# Interface mutations in a minibinder against a DUF2493 protein

The target was the DUF2493 domain-containing protein from Ferrimicrobium.

Target sequence: MRVIVCGGRDYRNSDVIRERLTQLQAVEPMAVIVHGAAPGADLLAGHIAGTLGYRVEAYPADWARHGKAAGPIRNHEMFDAGADLVIAFPGGRGAQDMINRAEKAGVRVERIEPKPTETETGQRCE

Starting binder sequence: SLRERVRRVLRRNFPPLPPFSFRLLVEAVASAAEEAGDDSEATLRRKAREFLEMLREAHEALQ

In silico complex, binder last:
Amino acid sequence: MRVIVCGGRDYRNSDVIRERLTQLQAVEPMAVIVHGAAPGADLLAGHIAGTLGYRVEAYPADWARHGKAAGPIRNHEMFDAGADLVIAFPGGRGAQDMINRAEKAGVRVERIEPKPTETETGQRCE
Amino acid sequence: SLRERVRRVLRRNFPPLPPFSFRLLVEAVASAAEEAGDDSEATLRRKAREFLEMLREAHEALQ
């Protein structure tokens, strides 16, 4: 089973990521976690998945070759390699692009919503 | 190569990381520098520090 994780470049809620990956591991112990090597959700999910013992595959964007198209091209490559589930953490155009691809292909998408406390904490006000 | 330069920055400026996390951080820093169009030593150090702080915050939250 191949699970793509994506989310915002400034998403830092590692507790939410750990909780979801731990739950997934209980039902899919052989799942492969696939991410785009971006800062934020990707970096944290990759790190946490590795510490939990998941197999992890990184797909860094080739900005030098493709410029601003590098993100969408990398997302296409990730999805074309196979995806059984997309878990989208809050934020990011890359996450929205991946959600759109999954919905178009009929692949299950699980959107992780910000916790009410996170929304109300004032992190957005600073 | 850019990734080799990033590895040197991480080794010289920051405490050692587990091998998996080190490789992940190398990829993230290299990708971000390429996206910014700036692979100067100062930029590599700044991004490395920023991303390492993200990982440290995650690690501290788990304790």

All complexes were modeled, and every binding outcome is a prediction drawn from those models rather than a measurement.

## Binder helix 2 and the target surface around Arg9 and Trp63

Step 1 put glutamine in place of Phe20 and histidine in place of Glu34, both in binder helix 2, and the predicted effect was strongly positive. Phe20 had rested on target Gly46, Gly50 and Val56, which the glutamine only grazed. His34 kept the contact with target Trp63 while removing a negative charge from beside target Asp62. Relief of that repulsion is a plausible explanation, although the mutations were not tested separately. Both were carried forward in the current lead.

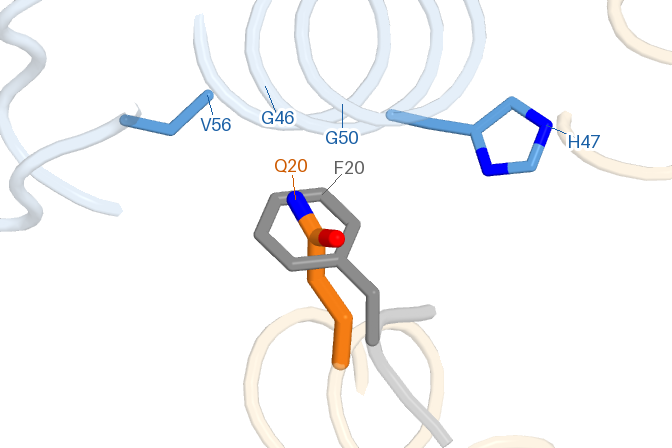
Glutamine (orange, new side chain) in place of binder Phe20 (gray, old side chain), with target Gly46, His47, Gly50 and Val56 (blue). Dashes in these pictures mark polar contacts in a single prediction; a bond that most other predictions lack is treated as absent in the text.

Step 2, aspartate in place of Ser31 in helix 2, was predicted to be beneficial. The serine had touched only target Trp63. Aspartate retained that contact, lay against target loop residues Ala38 and Pro39, and formed a salt bridge and a backbone hydrogen bond with target Arg9. A short acidic side chain appeared to suit this site beside a positive charge, and the variant became the current lead.

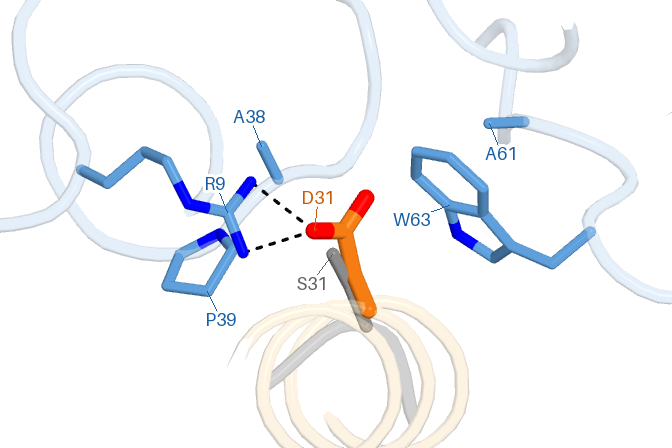
Aspartate in place of binder Ser31, with target Arg9, Ala38, Pro39 and Trp63.

With leucine in place of Glu35 and glutamine in place of Leu62, the step 3 variant was expected to be a weaker binder than the current lead. Leu35 still lay against target Arg9 but could not form the salt bridge. Near the end of binder helix 3, Leu62 had contacted target Arg18, Ile48 and Thr51, whereas the polar glutamine reached only Arg18. Binder His59 also lost hold of target His47. Any of these losses could have contributed, and neither mutation was kept.

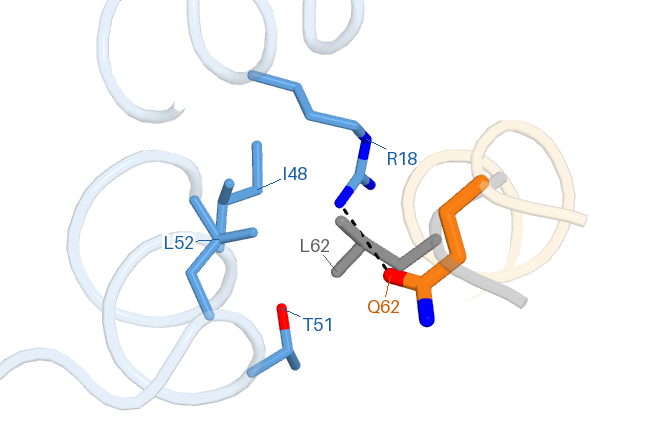
Glutamine in place of binder Leu62, with target Arg18, Ile48 and Thr51.

In step 4, threonine in place of Glu35 was predicted to be neutral. The salt bridge to target Arg9 was again lost, but threonine touched both Arg9 and Trp63, and binder Asp31 gained a hydrogen bond to that tryptophan. The bridge from position 35 therefore seemed replaceable, which pointed tentatively to position 62 as the difficulty in step 3. The current lead was unchanged.

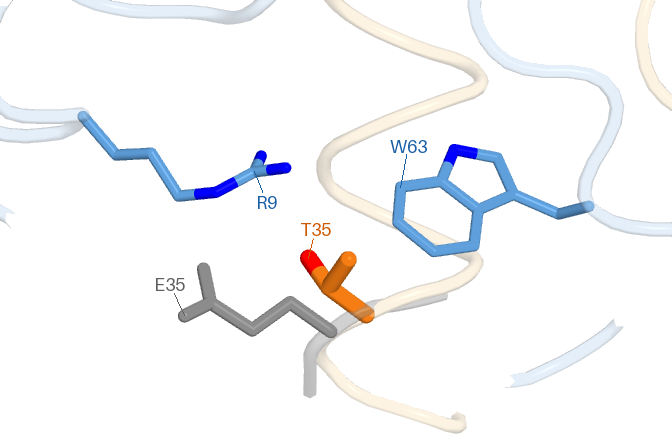
Threonine in place of binder Glu35, with target Arg9 and Trp63.

Step 5 combined histidine in place of Asp31 with glycine in place of His34, and the pair was predicted to be highly damaging. His31 stayed against target Ala38, Pro39 and Trp63 but made neither of the aspartate's bonds to Arg9. Gly34, lacking a side chain, scarcely reached Trp63, and glycine also tends to destabilize helices. Both changes may have loosened this end of helix 2, and both were discarded.

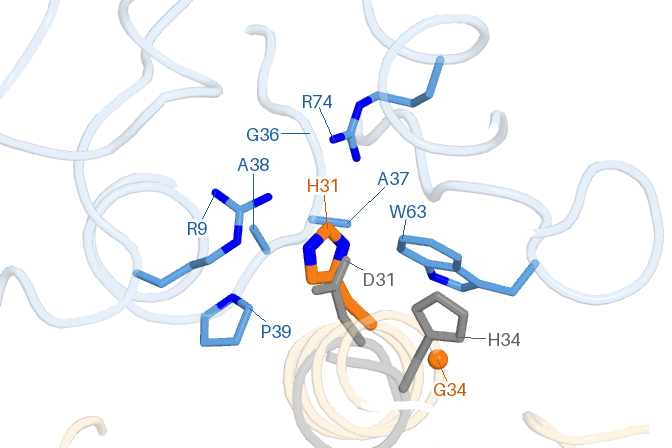
Histidine in place of binder Asp31 and glycine in place of His34, with target Arg9, Pro39 and Trp63.

Lysine in place of Glu27 and arginine in place of Glu35, in step 6, had a strongly negative predicted effect. Glu27 had lain against target Ala37 and Pro60, and Glu35 had paired with target Arg9. The variant could not be placed reliably on the target, so its contacts were unknown. Two charge reversals facing a surface that carries Arg9 and Arg74 may have introduced repulsion. Both glutamates were retained.

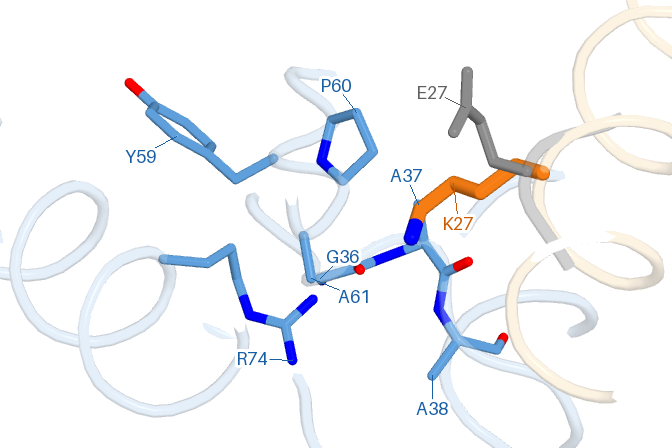
Lysine in place of binder Glu27, superimposed on the earlier design's pose, with target Ala37, Pro60 and Arg74.

Step 7 introduced methionine in place of Arg3 in helix 1 and tyrosine in place of Glu27, which together were predicted to be tolerated. The hydrogen bond from Arg3 to the backbone of target Ala61 disappeared, and methionine found no lasting partner. Tyrosine preserved the contacts with target Ala37 and Pro60 and added Ala58. The gain and loss may have offset each other, or both may have been minor. Neither mutation was adopted.

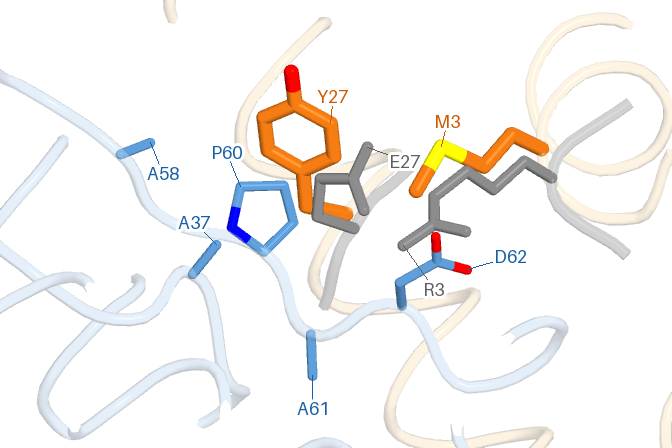
Tyrosine in place of binder Glu27 and methionine in place of Arg3, with target Ala37, Ala58, Pro60 and Ala61.

## The target helix bearing Leu43 and His47

The predicted effect of step 8, glutamine in place of Arg3 and phenylalanine in place of Leu55, was negative. Position 3 again lost its bond to target Ala61, a loss tolerated in step 7. In helix 3, Phe55 met target Leu43 and His47 as leucine had, but binder His59 parted from His47 and binder Leu62 from target Ile48. The larger ring may have shifted the end of the helix, at a cost that new hydrogen bonds elsewhere did not repay. The variant was set aside.

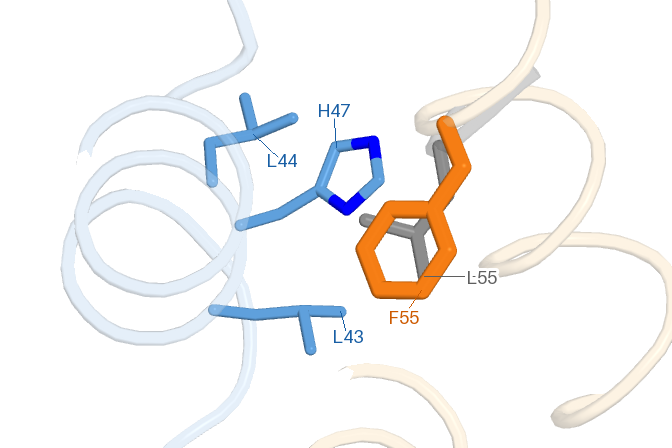
Phenylalanine in place of binder Leu55, with target Leu43, Leu44 and His47.

Step 9 placed phenylalanine in place of His34 and valine in place of Phe51, giving a design expected to be a much weaker binder. Phe34 extended beyond target Trp63 to Gly67 and Lys68. In helix 3, however, the small valine hardly reached target Pro39 and Leu43, which Phe51 had covered, and binder Leu24, Glu27 and Met54 each lost a contact. Reduced hydrophobic packing at position 51 seemed the likelier cause, though it was not isolated. The current lead stood.

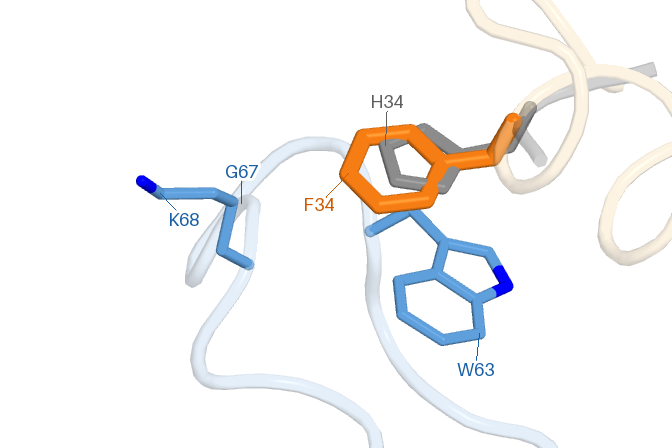
Phenylalanine in place of binder His34, with target Trp63, Gly67 and Lys68.

In step 10, arginine in place of Ser21 and valine in place of Leu25 were jointly predicted to be advantageous. Both helix 2 positions were marginal before and after, with residue 21 brushing target His47 and residue 25 brushing target Leu43. The only new contact lay elsewhere, between binder Leu55 and target Leu44, so the contacts did not readily explain the gain. Both mutations entered the current lead.

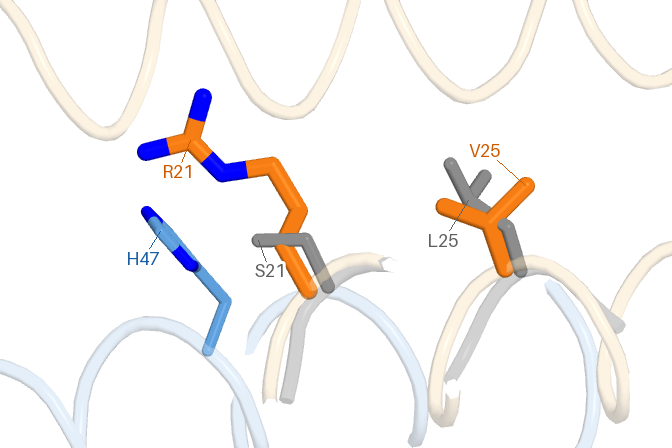
Arginine in place of binder Ser21 and valine in place of Leu25, with target His47.

## The target loop from Ala37 to Pro39

Valine in place of Ala28 and glutamate in place of Asp31 made up step 11 and were predicted to be strongly deleterious. Val28 added target Ala37 and Ala38 to the alanine's contacts with Pro39 and Leu43, and Glu31 bridged to target Arg74 as well as Arg9. Meanwhile binder Glu27, Leu55 and His59 lost interactions with target Ala37, Leu44 and His47, respectively. Extra bulk against the loop may have disturbed the wider fit, and the pair was dropped.

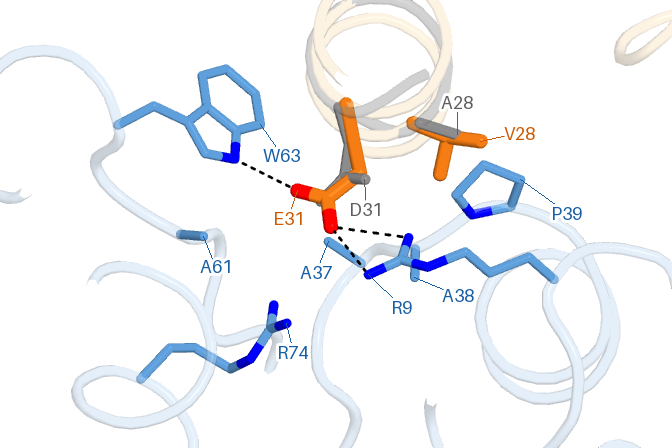
Glutamate in place of binder Asp31 and valine in place of Ala28, with target Arg9, Ala37, Pro39 and Arg74.

Step 12 paired glutamate in place of Asp31 with leucine in place of Phe51, and the predicted effect was large and negative. Glu31 reached target Arg9 and Arg74 but lacked the aspartate's hydrogen bond to Trp63. Leu51 still touched target Pro39 and Leu43, yet binder Leu24 came away from target Gly46 and His47, and binder Glu27 from target Ala37. Leucine may have supported the interface less well than the broad aromatic ring. Neither mutation was kept.

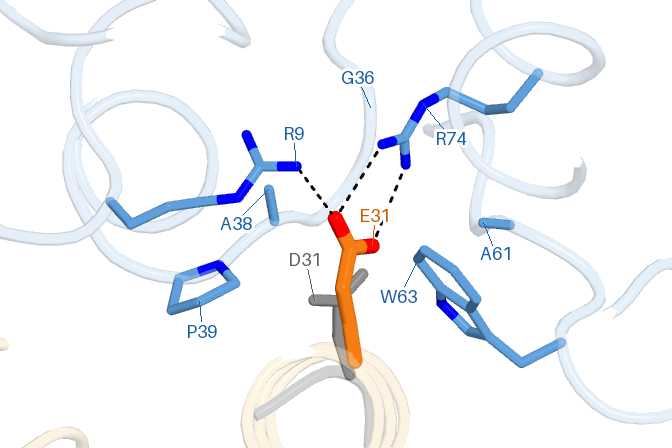
Glutamate in place of binder Asp31, with target Arg9, Trp63 and Arg74.

## The edges of the interface

Step 13, isoleucine in place of Ala32 and phenylalanine in place of Leu62, was expected to yield a far weaker binder. Ala32 had made only glancing contact with target Arg9 and Pro39, while Leu62 had fitted against target Arg18, Ile48 and Thr51. Modeling gave no dependable arrangement for the new complex. Crowding by either larger side chain was possible but could not be confirmed, and the current lead remained.

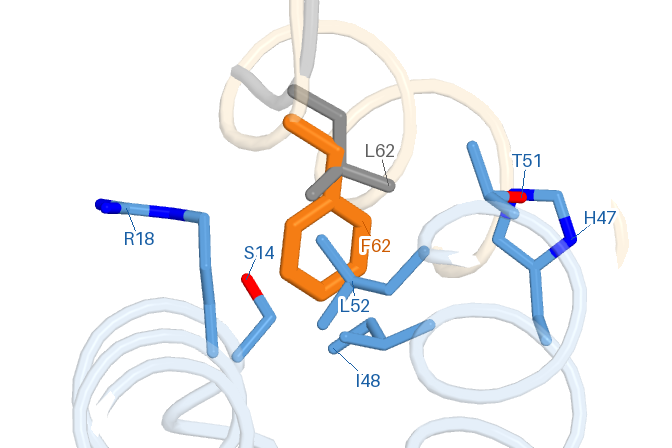
Phenylalanine in place of binder Leu62, superimposed on the earlier design's pose, with target Arg18, Ile48 and Thr51.

Tryptophan in place of His34, tested in step 14, was predicted to be neutral. The larger ring lay on target Trp63, as histidine had, and also reached Ala64. This site evidently had room for a bigger aromatic group, but the added surface brought no predicted benefit, so histidine stayed.

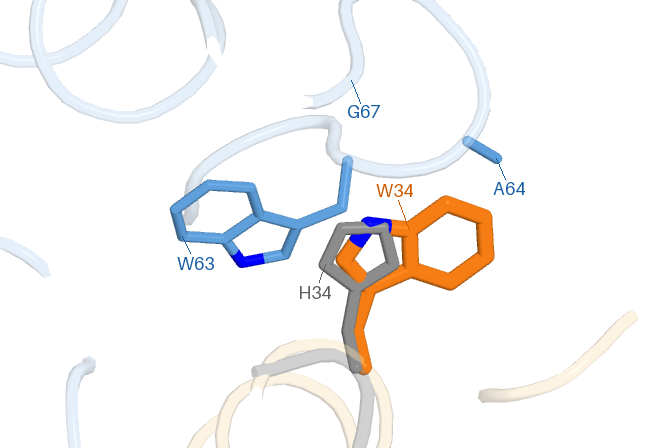
Tryptophan in place of binder His34, with target Trp63, Ala64 and Gly67.

In step 15, leucine in place of Gln20 left predicted binding essentially unchanged. A hydrogen bond to the backbone of target Gly46 was exchanged for nonpolar contact with Gly50. Glycines leave the backbone of this target helix accessible, which may allow either kind of interaction to serve about equally. Glutamine was retained.

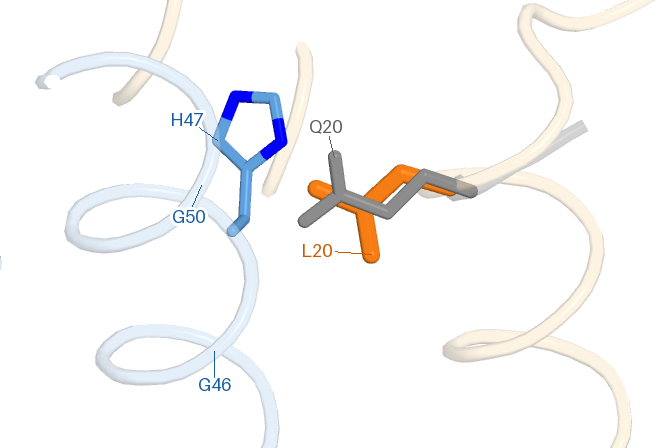
Leucine in place of binder Gln20, with target Gly46, His47 and Gly50.

## Binder position 31 and target Arg9

Step 16 tested glutamate in place of Asp31 alone, and it was predicted to be tolerated. The longer side chain kept the salt bridge to target Arg9, added another to Arg74 and gave up the hydrogen bond to Trp63. Since either acid sufficed, the large predicted losses in steps 11 and 12 probably arose from binder Val28 and Leu51, alone or in combination with Glu31. The current lead kept its aspartate.

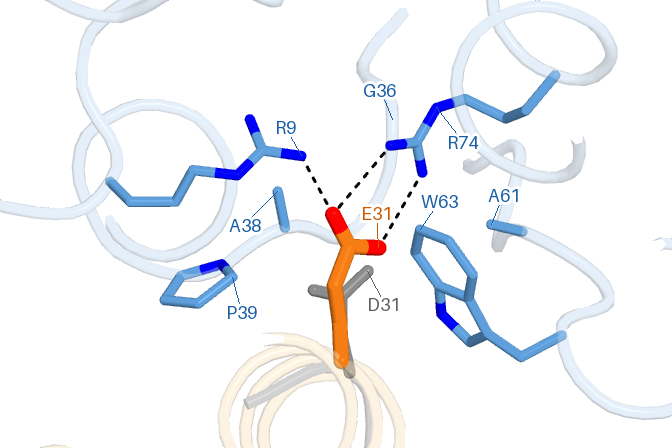
Glutamate in place of binder Asp31, with target Arg9, Ala38, Pro39, Trp63 and Arg74.

Phenylalanine in place of Leu24 and methionine in place of Asp31, in step 17, were predicted to be severely damaging. Leu24 had sat on target Gly46 and His47, whereas the ring kept Gly46, left His47 and reached His35, Val56 and Ala58. Met31 preserved the packing against target Ala38, Pro39 and Trp63 but lost the salt bridge to Arg9 and the hydrogen bond to Trp63. As in step 5, filling this site without a charge may have been insufficient, although Phe24 could share the blame. Neither was adopted.

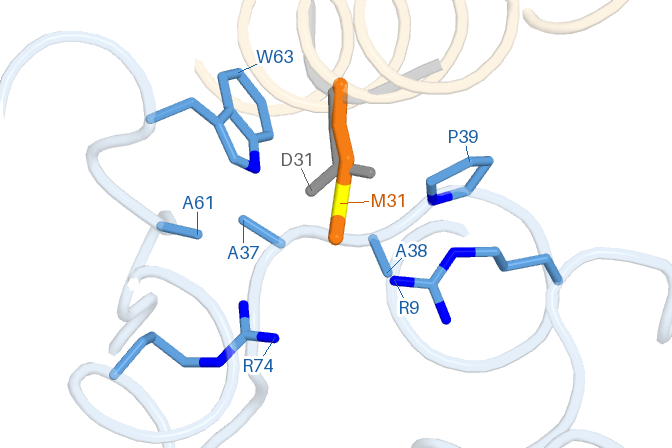
Methionine in place of binder Asp31, with target Arg9, Ala38, Pro39 and Trp63.

For step 18, glycine in place of Asp31 and threonine in place of His59, the predicted effect was strongly negative. Glycine surrendered the interactions with target Arg9, Ala38 and Pro39 and only skimmed Trp63. In helix 3, Thr59 still formed a hydrogen bond with target His47 but no longer packed against it. Binder Leu24, Leu55 and Leu62 each lost a contact too, suggesting that both helices had loosened. The variant was discarded.

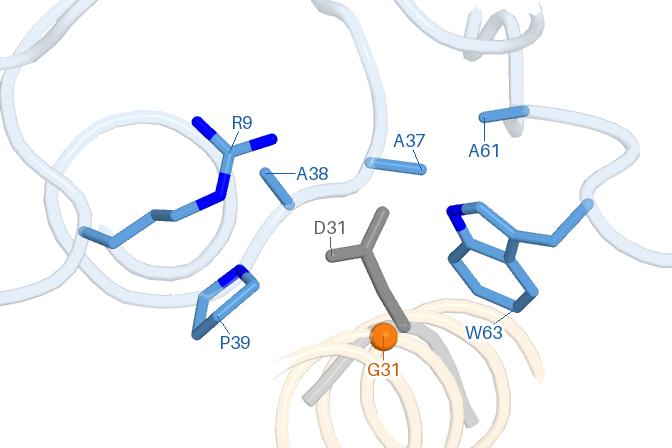
Glycine in place of binder Asp31, with target Arg9, Ala38, Pro39 and Trp63.

## The leucines of binder helix 3

Step 19 introduced arginine in place of Leu55 and valine in place of Leu62, and the result was expected to be a much weaker binder. Leu55 had nestled against target Leu43, Leu44 and His47, and Leu62 against target Arg18, Ile48 and Thr51. The variant's position on the target was too uncertain to assign contacts. Burying a charge in a largely nonpolar patch would probably be costly, and valine may have been too short at position 62. Both leucines were kept.

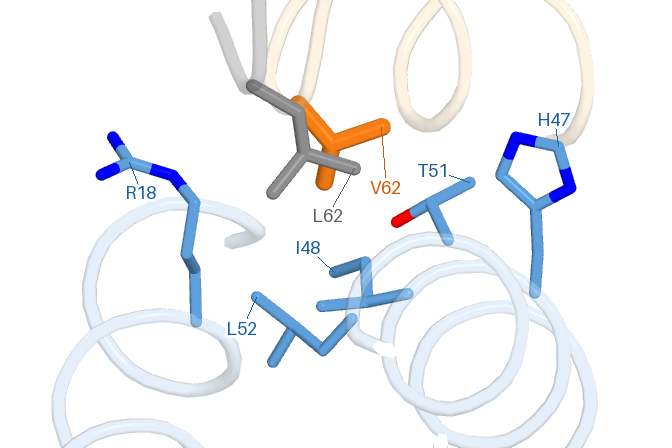
Valine in place of binder Leu62, with target Arg18, Ile48 and Thr51.

## The interface as a whole

The best design was the one from step 10, which was expected to be a far stronger binder than the starting sequence. It carried the new residues Gln20, Arg21, Val25, Asp31 and His34, and its interface was modeled with confidence.

Final binder sequence: SLRERVRRVLRRNFPPLPPQRFRLVVEAVADAAHEAGDDSEATLRRKAREFLEMLREAHEALQ

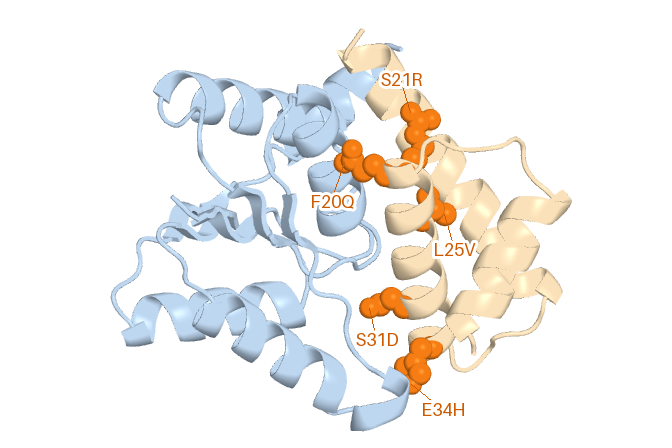
The final complex, with the target in pale blue, the binder in pale orange and side chains that differ from the start as orange spheres.

The predictions favored an acidic side chain at binder position 31, either aspartate or glutamate, paired with target Arg9. They also favored a close nonpolar fit, with a small Ala28 and an aromatic Phe51 against target Pro39 and Leu43. Binder Leu24, Leu55, His59 and Leu62 followed the target helix from Leu43 to Thr51, although the evidence for each came only from paired mutations. At position 34, histidine and tryptophan served equally beside target Trp63. Leucine was tolerated at position 20, threonine at 35 and, alongside Met3, tyrosine at 27, while Arg21 and Val25 were favored as a pair for unclear reasons.

The predictions disfavored variants that removed the charge at position 31, shrank Phe51, replaced Leu55 or Leu62, added bulk at 24, 28 or 32, or made both 27 and 35 basic. Additional local contacts were no guarantee of stronger predicted binding, especially when packing was lost elsewhere.